# Side-chain preferences of a minibinder against a THAP domain-containing protein

The surface covered by the binder was a largely helical face of THAP domain-containing protein 2-like from Diabrotica virgifera virgifera. It combined a patch of mostly small, uncharged side chains and a tyrosine with a border rich in lysine and arginine. A 71-residue minibinder was varied against this face, each trial being made on, and compared with, the best design so far, termed the template. All structures and binding effects described here were predicted, and none was measured.

Target sequence: MVSCAKRSCNHRAGVDKKKTSGITFHRFPKDPEHRKKWITFVNRGAWVPTTYSVLCSKHFSEKYIDRTSRSLVRLRDNAVPTIDLMQLQELSKLGGRNAYDFIKRAFQLILSNDQALKYSWKGMKGNRKFNDTRLATLLLRAADVTGLADSQKTSECAIQTCLNGLRRASDRKATVLNKTF

Starting binder sequence: PSPEEREVAALRRRLEDLFFDMEEKMDERGLDNAPEWMSLMAKFFHLMGDDDPTPAQGKKLIAEFEGLLAQ

This is the structural model for those sequences.
């Protein structure tokens, strides 16, 4: 009987678990650089994985999960865990009338305005790239879990609009202050 | 880039400015949850995510935004 290595995850490997819950369990990669990314995600200090250590599939973006077999679910060779289920559950409770409203609330909770202004979606004009961050993955997954977005593309556009709106508001505030003096 | 592609890009930039103006106005009016506004928001995000939009689609949505904003 093997438990998911991520602290706070209560998923355990069992005879019927993958048949009833759709959750699968995957051993750590052998390649040292790839393995280090999984260890960093687990974040248990000096802990090191054994040969039998596993992470459950809930920690992975769907793009890394190969479901083409009827009976066997595999991780793609480049799979990296990015989803903290505790944070995902907290964000999913925020609600909202649509994907944008939900993403705006979630974005404001997880990233300060000052930090957000350092990013653009694609990393243009000296800004940090947001679309490959752990936070972007978390927001996209949370939006998907809520069922409010009709596509991942819609959620991506909503995040980009949030970033653009913050920058626009910052620029307009600076302009107004200059005019009043 | 073709003349049509440049026109679509300009329309998208104008639409984004209108989106933020509309968001502010709907908040001021206490209408941030109004069904008509929610419908236009959905149209906006579909258009912004479209890989191959036409100028006509952009112009139509701009007119809808401006119509609601003027109310």
């Amino acid at each position: 009987m093997v438990s998911c290595a991520k602290r706070s995850c209560n998923h355990r490997a069992g005879v019927d678990k993958k048949k009833t819950s759709g959750i699968t369990f995957h051993r750590f990669p052998k390649d040292p650089e790839h393995r280090k990314k999984w260890i960093t995600f687990v974040n248990r200090g000096a802990w090191v994985p054994t040969t039998y250590s596993v992470l459950c599939s809930k920690h992975f973006s769907e793009k890394y999960i190969d479901r083409t077999s009827r009976s066997l679910v595999r991780l793609r060779d480049n799979a990296v865990p990015t989803i903290d289920l505790m944070q995902l559950q907290e964000l999913s409770k925020l609600g909202g009338r649509n994907a944008y409203d939900f993403i705006k609330r979630a974005f404001q909770l997880i990233l300060s305005n000052d930090q957000a202004l350092k990013y653009s979606w694609k990393g243009m004009k000296g800004n940090r790239k947001f679309n490959d961050t752990r936070l972007a993955t978390l927001l996209l997954r949370a939006a998907d879990v809520t069922g409010l977005a009709d596509s991942q593309k819609t959620s991506e556009c909503a995040i980009q609009t949030c970033l653009n709106g913050l920058r626009r508001a910052s620029d307009r505030k600076a302009t107004v202050l200059n005019k009043t003096f | 880039p073709s003349p049509e592609e440049r026109e679509v890009a300009a329309l998208r930039r104008r639409l984004e400015d209108l989106f933020f103006d509309m968001e502010e106005k709907m908040d001021e009016r206490g209408l941030d949850n109004a069904p008509e506004w929610m419908s236009l928001m959905a149209k906006f995000f579909h258009l912004m995510g479209d890989d191959d939009p036409t100028p006509a689609q952009g112009k139509k949505l701009i007119a809808e935004f401006e119509g609601l904003l003027a109310q």

In the starting design, helix 1 of the binder laid F19 and F20 against the target, while its acidic D17, D21, E23 and E24 paired with the basic border. Helix 2 contributed M38, M41 and F45.

## 1. M41->F

Binder M41, in helix 2, rested against target Y100 and was replaced by phenylalanine. Predicted binding strength for the variant was lower than for the template, which was retained. F41 still met target Y100 and also reached N98, so lost contacts did not explain the decline. A rigid ring may have fitted this site less comfortably than a flexible chain.

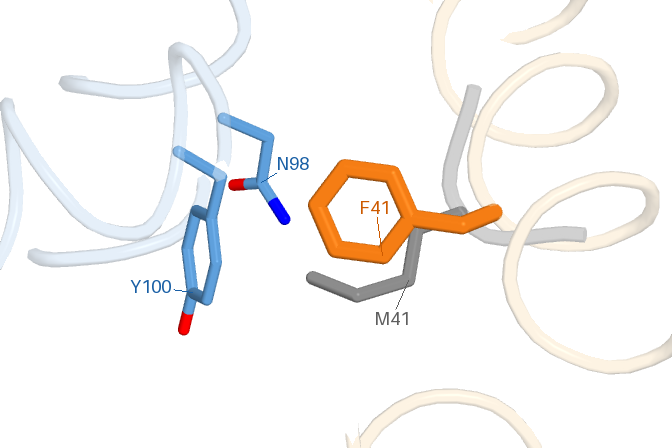
Binder M41->F beside target N98 and Y100, with the old side chain in gray, the new one in orange and target residues in blue. Throughout, dashed lines are the polar contacts of just the one model drawn; the text follows the consensus of the predictions, so the two can differ.

## 2. H46->K

H46, in binder helix 2, had no consistent contact with the target. If H46->K were made, binding would probably be severely compromised, and the replacement was set aside. The variant could not be placed reliably on the target, and the contacts offered no explanation. One possibility is that added positive charge was unwelcome near so basic a surface.

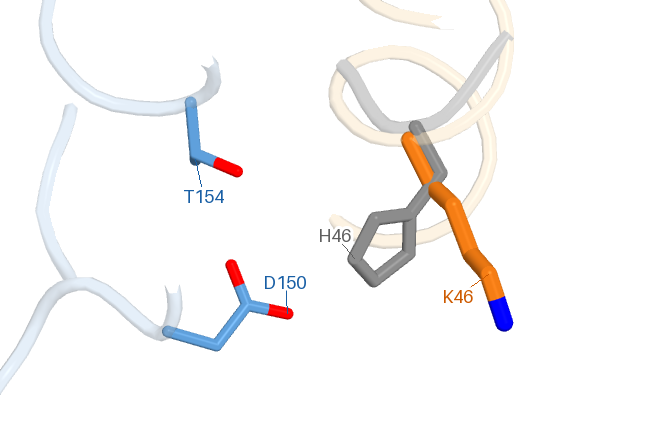
Binder H46->K, overlaid on the template's pose, with target D150 and T154.

## 3. F45->Y

Binder F45, in helix 2, sat among target Y100, C157, A158 and T161, and tyrosine added only a hydroxyl to its ring. The model indicated that F45->Y greatly weakened the interface, so phenylalanine stayed. No dependable binding arrangement emerged. The hydroxyl may have lacked room, or been shielded from water without a hydrogen-bonding partner in return.

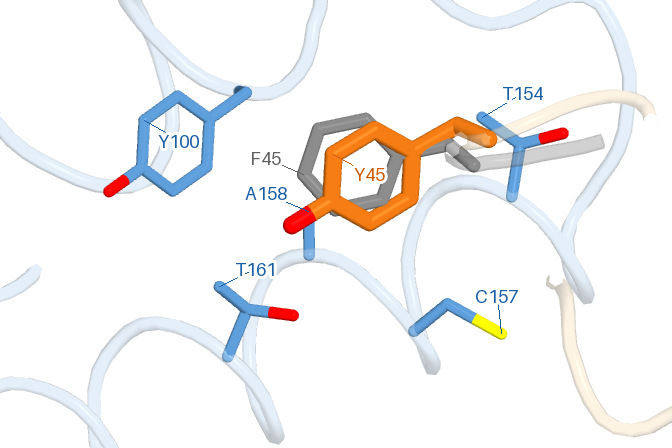
Binder F45->Y, overlaid on the template's pose, with target Y100, T154, C157, A158 and T161.

## 4. D17->E + E23->L

Both replacements lay in binder helix 1. D17 formed a salt bridge with target R168, while E23 lay against target Y100, hydrogen-bonded to it and paired with target K104. Per the model, D17->E + E23->L probably lowered affinity sharply, and neither was kept. The variant's position on the target was uncertain. Leucine could not supply the polar bonds of E23, which makes it a plausible cause, but its effect was not separated from that of the longer acid at position 17.

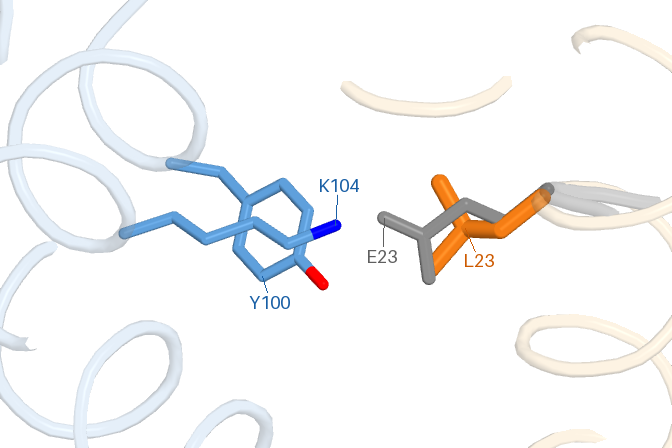
Binder E23->L, overlaid on the template's pose, with target Y100 and K104.

## 5. E16->Y

Binder E16, in helix 1, touched target N164 and formed a hydrogen bond with it. In the prediction, the E16->Y variant engaged the target less strongly than the template did, and it was dropped. The tyrosine leaned on target T161 instead of N164. This new packing apparently did not repay the loss of a well-placed polar contact.

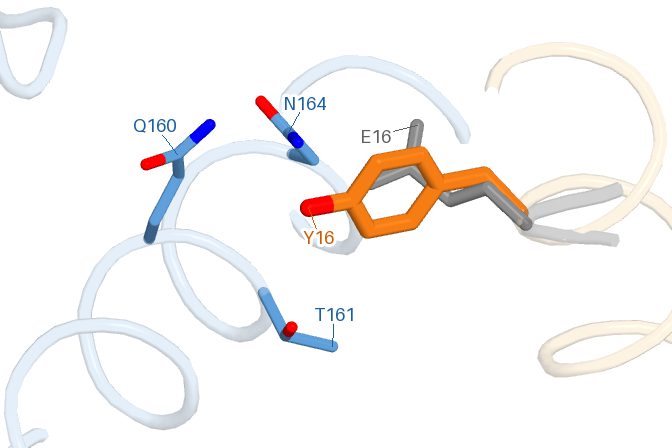
Binder E16->Y with target Q160, T161 and N164.

## 6. E24->K

This replacement reversed the charge of binder E24, a helix 1 residue that formed a salt bridge with target R172. E24->K was predicted to leave the binder attached less tightly, so the template stood. The lysine lay close to target R172, suggesting that an attraction had become a repulsion.

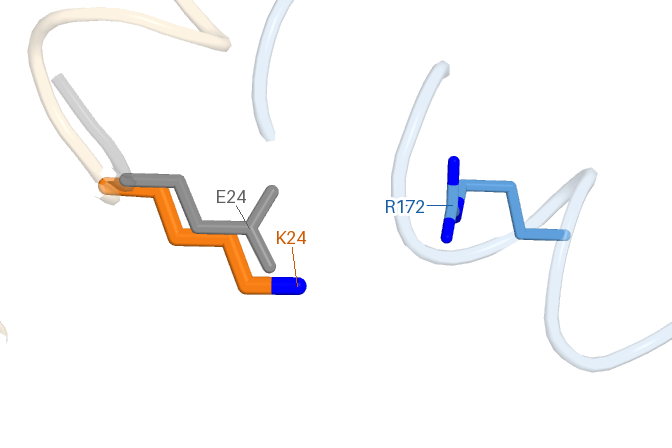
Binder E24->K with target R172.

## 7. F45->I + G49->K

In binder helix 2, isoleucine replaced the F45 ring that met target Y100, C157, A158 and T161, and lysine replaced G49, which only grazed target K153 and C157. Computed binding strength fell far below that of the template, and the pair was discarded. No trustworthy complex was obtained. The branched isoleucine may have filled the ring's space poorly, or the lysine may have been repelled by target K153, but the trial could not distinguish these effects.

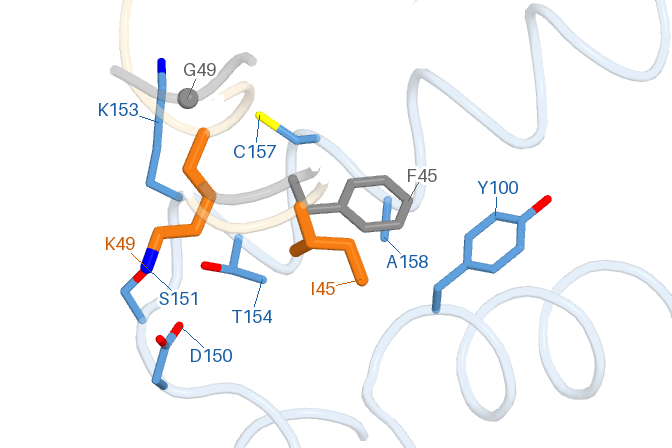
Binder F45->I + G49->K, overlaid on the template's pose, with target residues including Y100, K153, T154 and C157.

## 8. F45->S

Serine put a small polar group where binder F45 had spanned target Y100, C157, A158 and T161. Were this replacement made, binding would be expected to suffer greatly, and it was not adopted. The variant had no well-defined placement on the target. Removing the ring presumably gave up much of the nonpolar surface buried between the proteins.

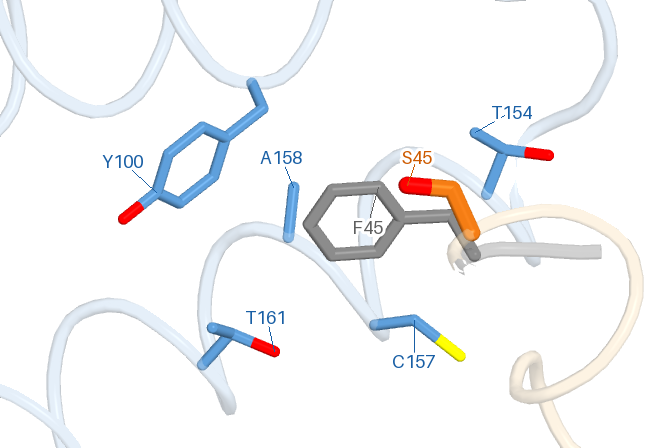
Binder F45->S, overlaid on the template's pose, with target Y100, T154, C157, A158 and T161.

## 9. G49->A

Alanine added a methyl group at binder G49, in helix 2, where contact with target K153 and C157 had been marginal. According to the model, G49->A greatly strengthened the interface, and the variant became the template. A49 nestled against target K153 and T154. The methyl probably filled a small gap, and because alanine favors a helix more than glycine does, it may also have steadied helix 2.

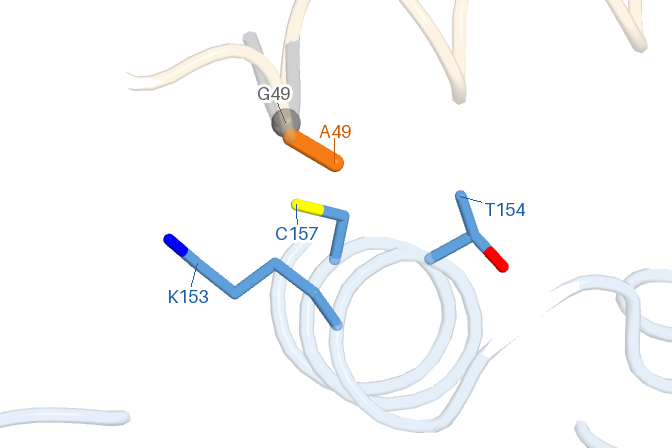
Binder G49->A with target K153, T154 and C157.

## 10. F44->P

Binder F44, in helix 2, made only glancing contact with target T161. Per the model, F44->P probably caused a large loss of affinity, and the template was unchanged. The bound arrangement could not be established. The likely cause lay in the binder's own fold, since proline lacks the backbone hydrogen that a helix needs and could have distorted the segment carrying F45.

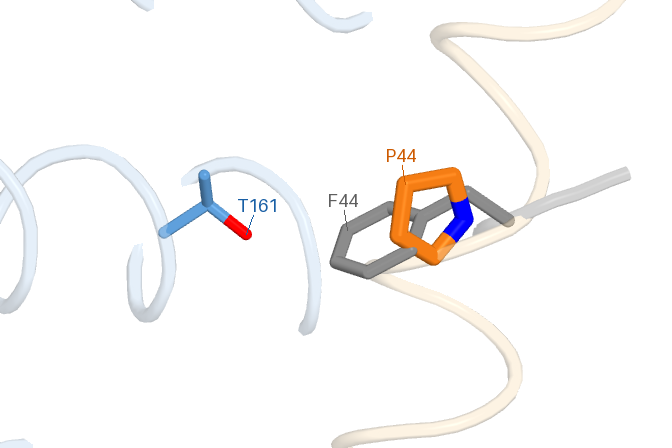
Binder F44->P with target T161.

## 11. F45->L

Leucine offered a smaller, nonaromatic alternative to binder F45 against target Y100, C157, A158 and T161. The modelled variant engaged the target less strongly than the template did and was not carried forward. L45 kept target Y100, C157 and A158 and reached A99 and T154, but lost T161. Elsewhere, binder M38 parted from target N98, and binder M48 from target C157. Hydrophobic character thus seemed enough to preserve a defined complex, while the best fit appeared to need the flat, unsubstituted ring.

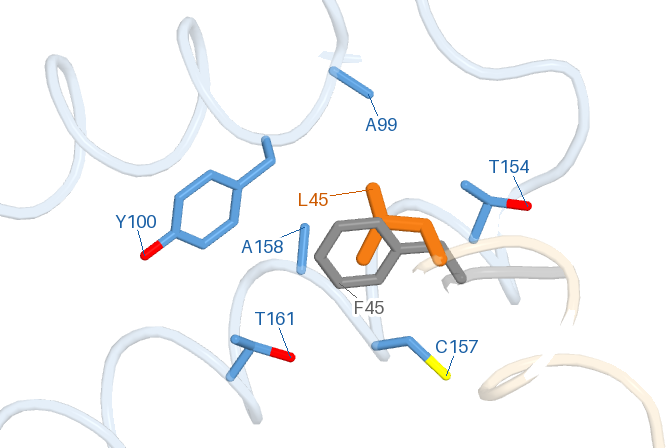
Binder F45->L with target A99, Y100, T154, C157, A158 and T161.

## 12. E23->W

Tryptophan replaced binder E23, the helix 1 residue that packed against and hydrogen-bonded to target Y100 and formed a salt bridge with target K104. The replacement was predicted to leave the binder holding on far less tightly, so glutamate was retained. No reliable set of new contacts could be assigned. Loss of the charge pairing, perhaps compounded by bulk, was a reasonable explanation and agreed with the earlier variant containing E23->L.

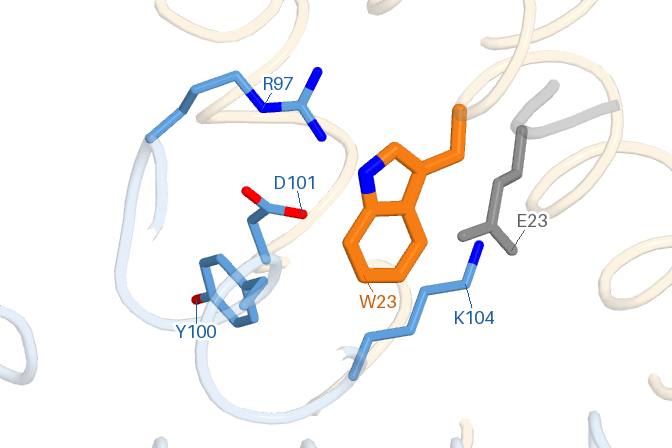
Binder E23->W with target R97, Y100, D101 and K104.

## 13. D32->P + M41->Q

Binder D32, in the loop after helix 1, had no persistent target contact, whereas M41 in helix 2 lay against target Y100. Predicted binding strength for D32->P + M41->Q was higher than for the template, and both replacements were carried forward. Q41 formed a hydrogen bond with target N98, P32 still had no regular partner, and binder M38 lost its contact with target N98. Glutamine may have supplied a polar bond that neither methionine nor phenylalanine had made, and proline may have stiffened the loop. Neither could be credited alone.

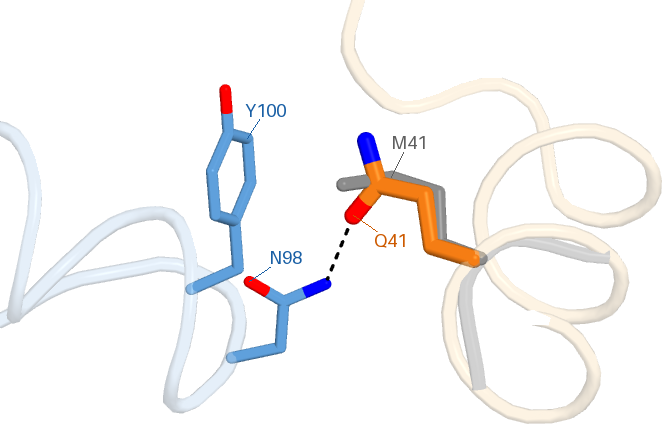
Binder M41->Q with target N98 and Y100.

## 14. A49->G

Binder A49 sat against target K153 and T154, with a backbone hydrogen bond to K153. If it were returned to glycine, binding would be expected to weaken, so alanine remained. G49 merely brushed target K153 and C157, and binder M48 lost its hold on target C157. The result supported the inference that the methyl helped to seat this end of helix 2.

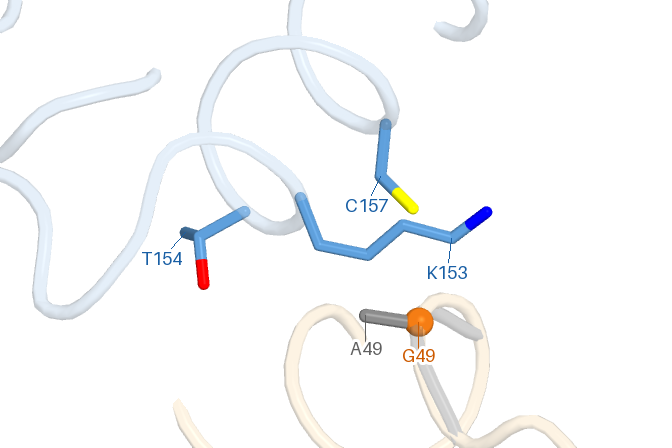
Binder A49->G with target K153, T154 and C157.

## 15. N33->G

Binder N33, in the loop, lay against target R97 and hydrogen-bonded to it. The model indicated that N33->G strengthened the interface, and this variant became the template. G33 scarcely reached target R97, but the neighboring binder P32 now packed against that arginine. Glycine tolerates unusual backbone angles and may have let the loop settle into a shape worth more than the lost hydrogen bond.

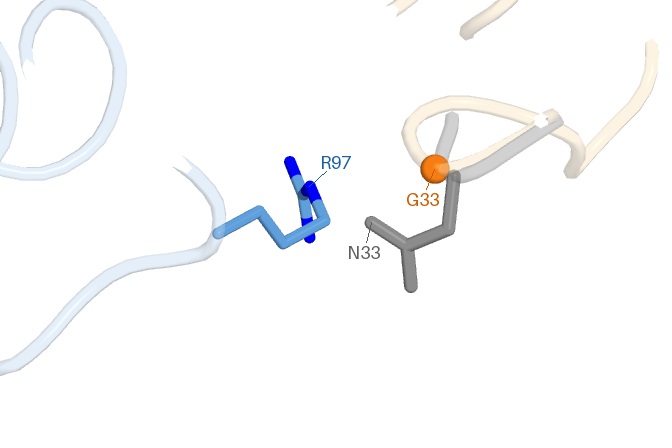
Binder N33->G with target R97.

## 16. E24->W + M38->H

Binder E24, in helix 1, formed a salt bridge with target R172, and M38, in helix 2, rested on target R97. Per the model, E24->W + M38->H probably lowered affinity greatly, and the template was kept. W24 lay against target R172, while H38 touched target R97 and D101 and made a backbone hydrogen bond with N98. Binder D17 regained a salt bridge with target R168, but binder E16, P32 and M48 lost their packing against target N164, R97 and C157, respectively. The new contacts apparently did not offset these losses and that of the E24 charge pair, although neither replacement was tested alone.

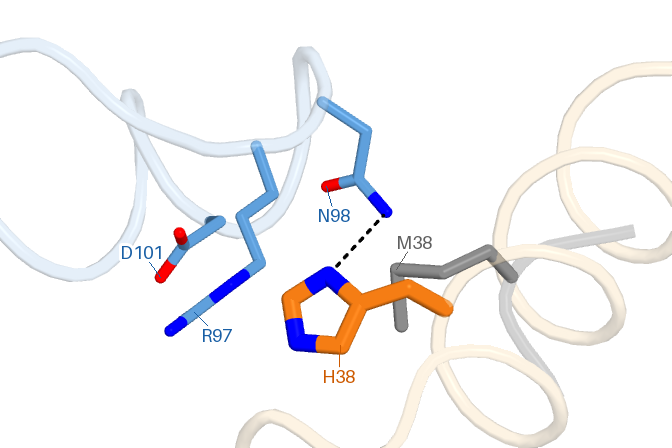
Binder M38->H with target R97, N98 and D101.

## The resulting design and the target's preferences

The best design was that of trial 15, which carried D32->P + N33->G + M41->Q + G49->A. It was predicted to bind far better than the starting design, and its interface was modelled with confidence.

Final binder sequence: PSPEEREVAALRRRLEDLFFDMEEKMDERGLPGAPEWMSLQAKFFHLMADDDPTPAQGKKLIAEFEGLLAQ

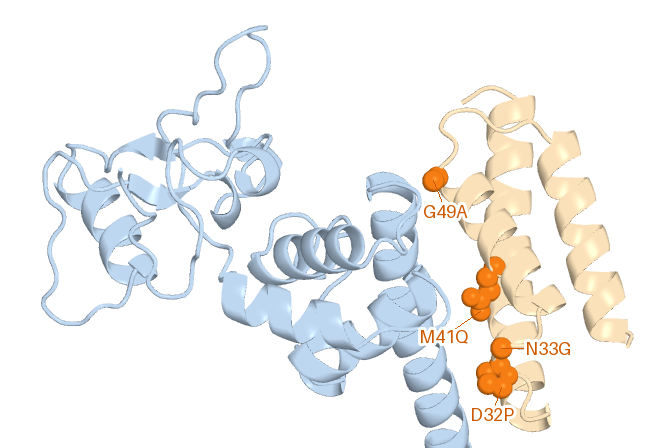
The whole final complex, with the target in pale blue, the binder in pale orange and side chains that differ from the start as orange spheres.

The predictions favored a closely fitted nonpolar center. Phenylalanine was preferred at binder position 45, against target Y100, C157, A158 and T161, and alanine was preferred to glycine at position 49, against target K153 and T154. Binder F19, F20 and M48 extended this packing but were never varied.

Around that center, the predictions favored polar partners matched to the target: glutamate at binder position 23 for target Y100 and K104, at 24 for target R172 and at 16 for target N164. Histidine was preferred to lysine at binder position 46, where it hydrogen-bonded to target D150 in the final complex. Binder D21 and D51, both untested, paired with target R168 and K153. Near target R97 and N98, the favored binder residues were glycine at 33 and, as a jointly tested pair, proline at 32 with glutamine at 41.

The predictions argued against adding lysine near this basic surface, exchanging the interface glutamates for bulky uncharged side chains, placing phenylalanine at binder position 41, replacing binder F45 or interrupting helix 2 with proline.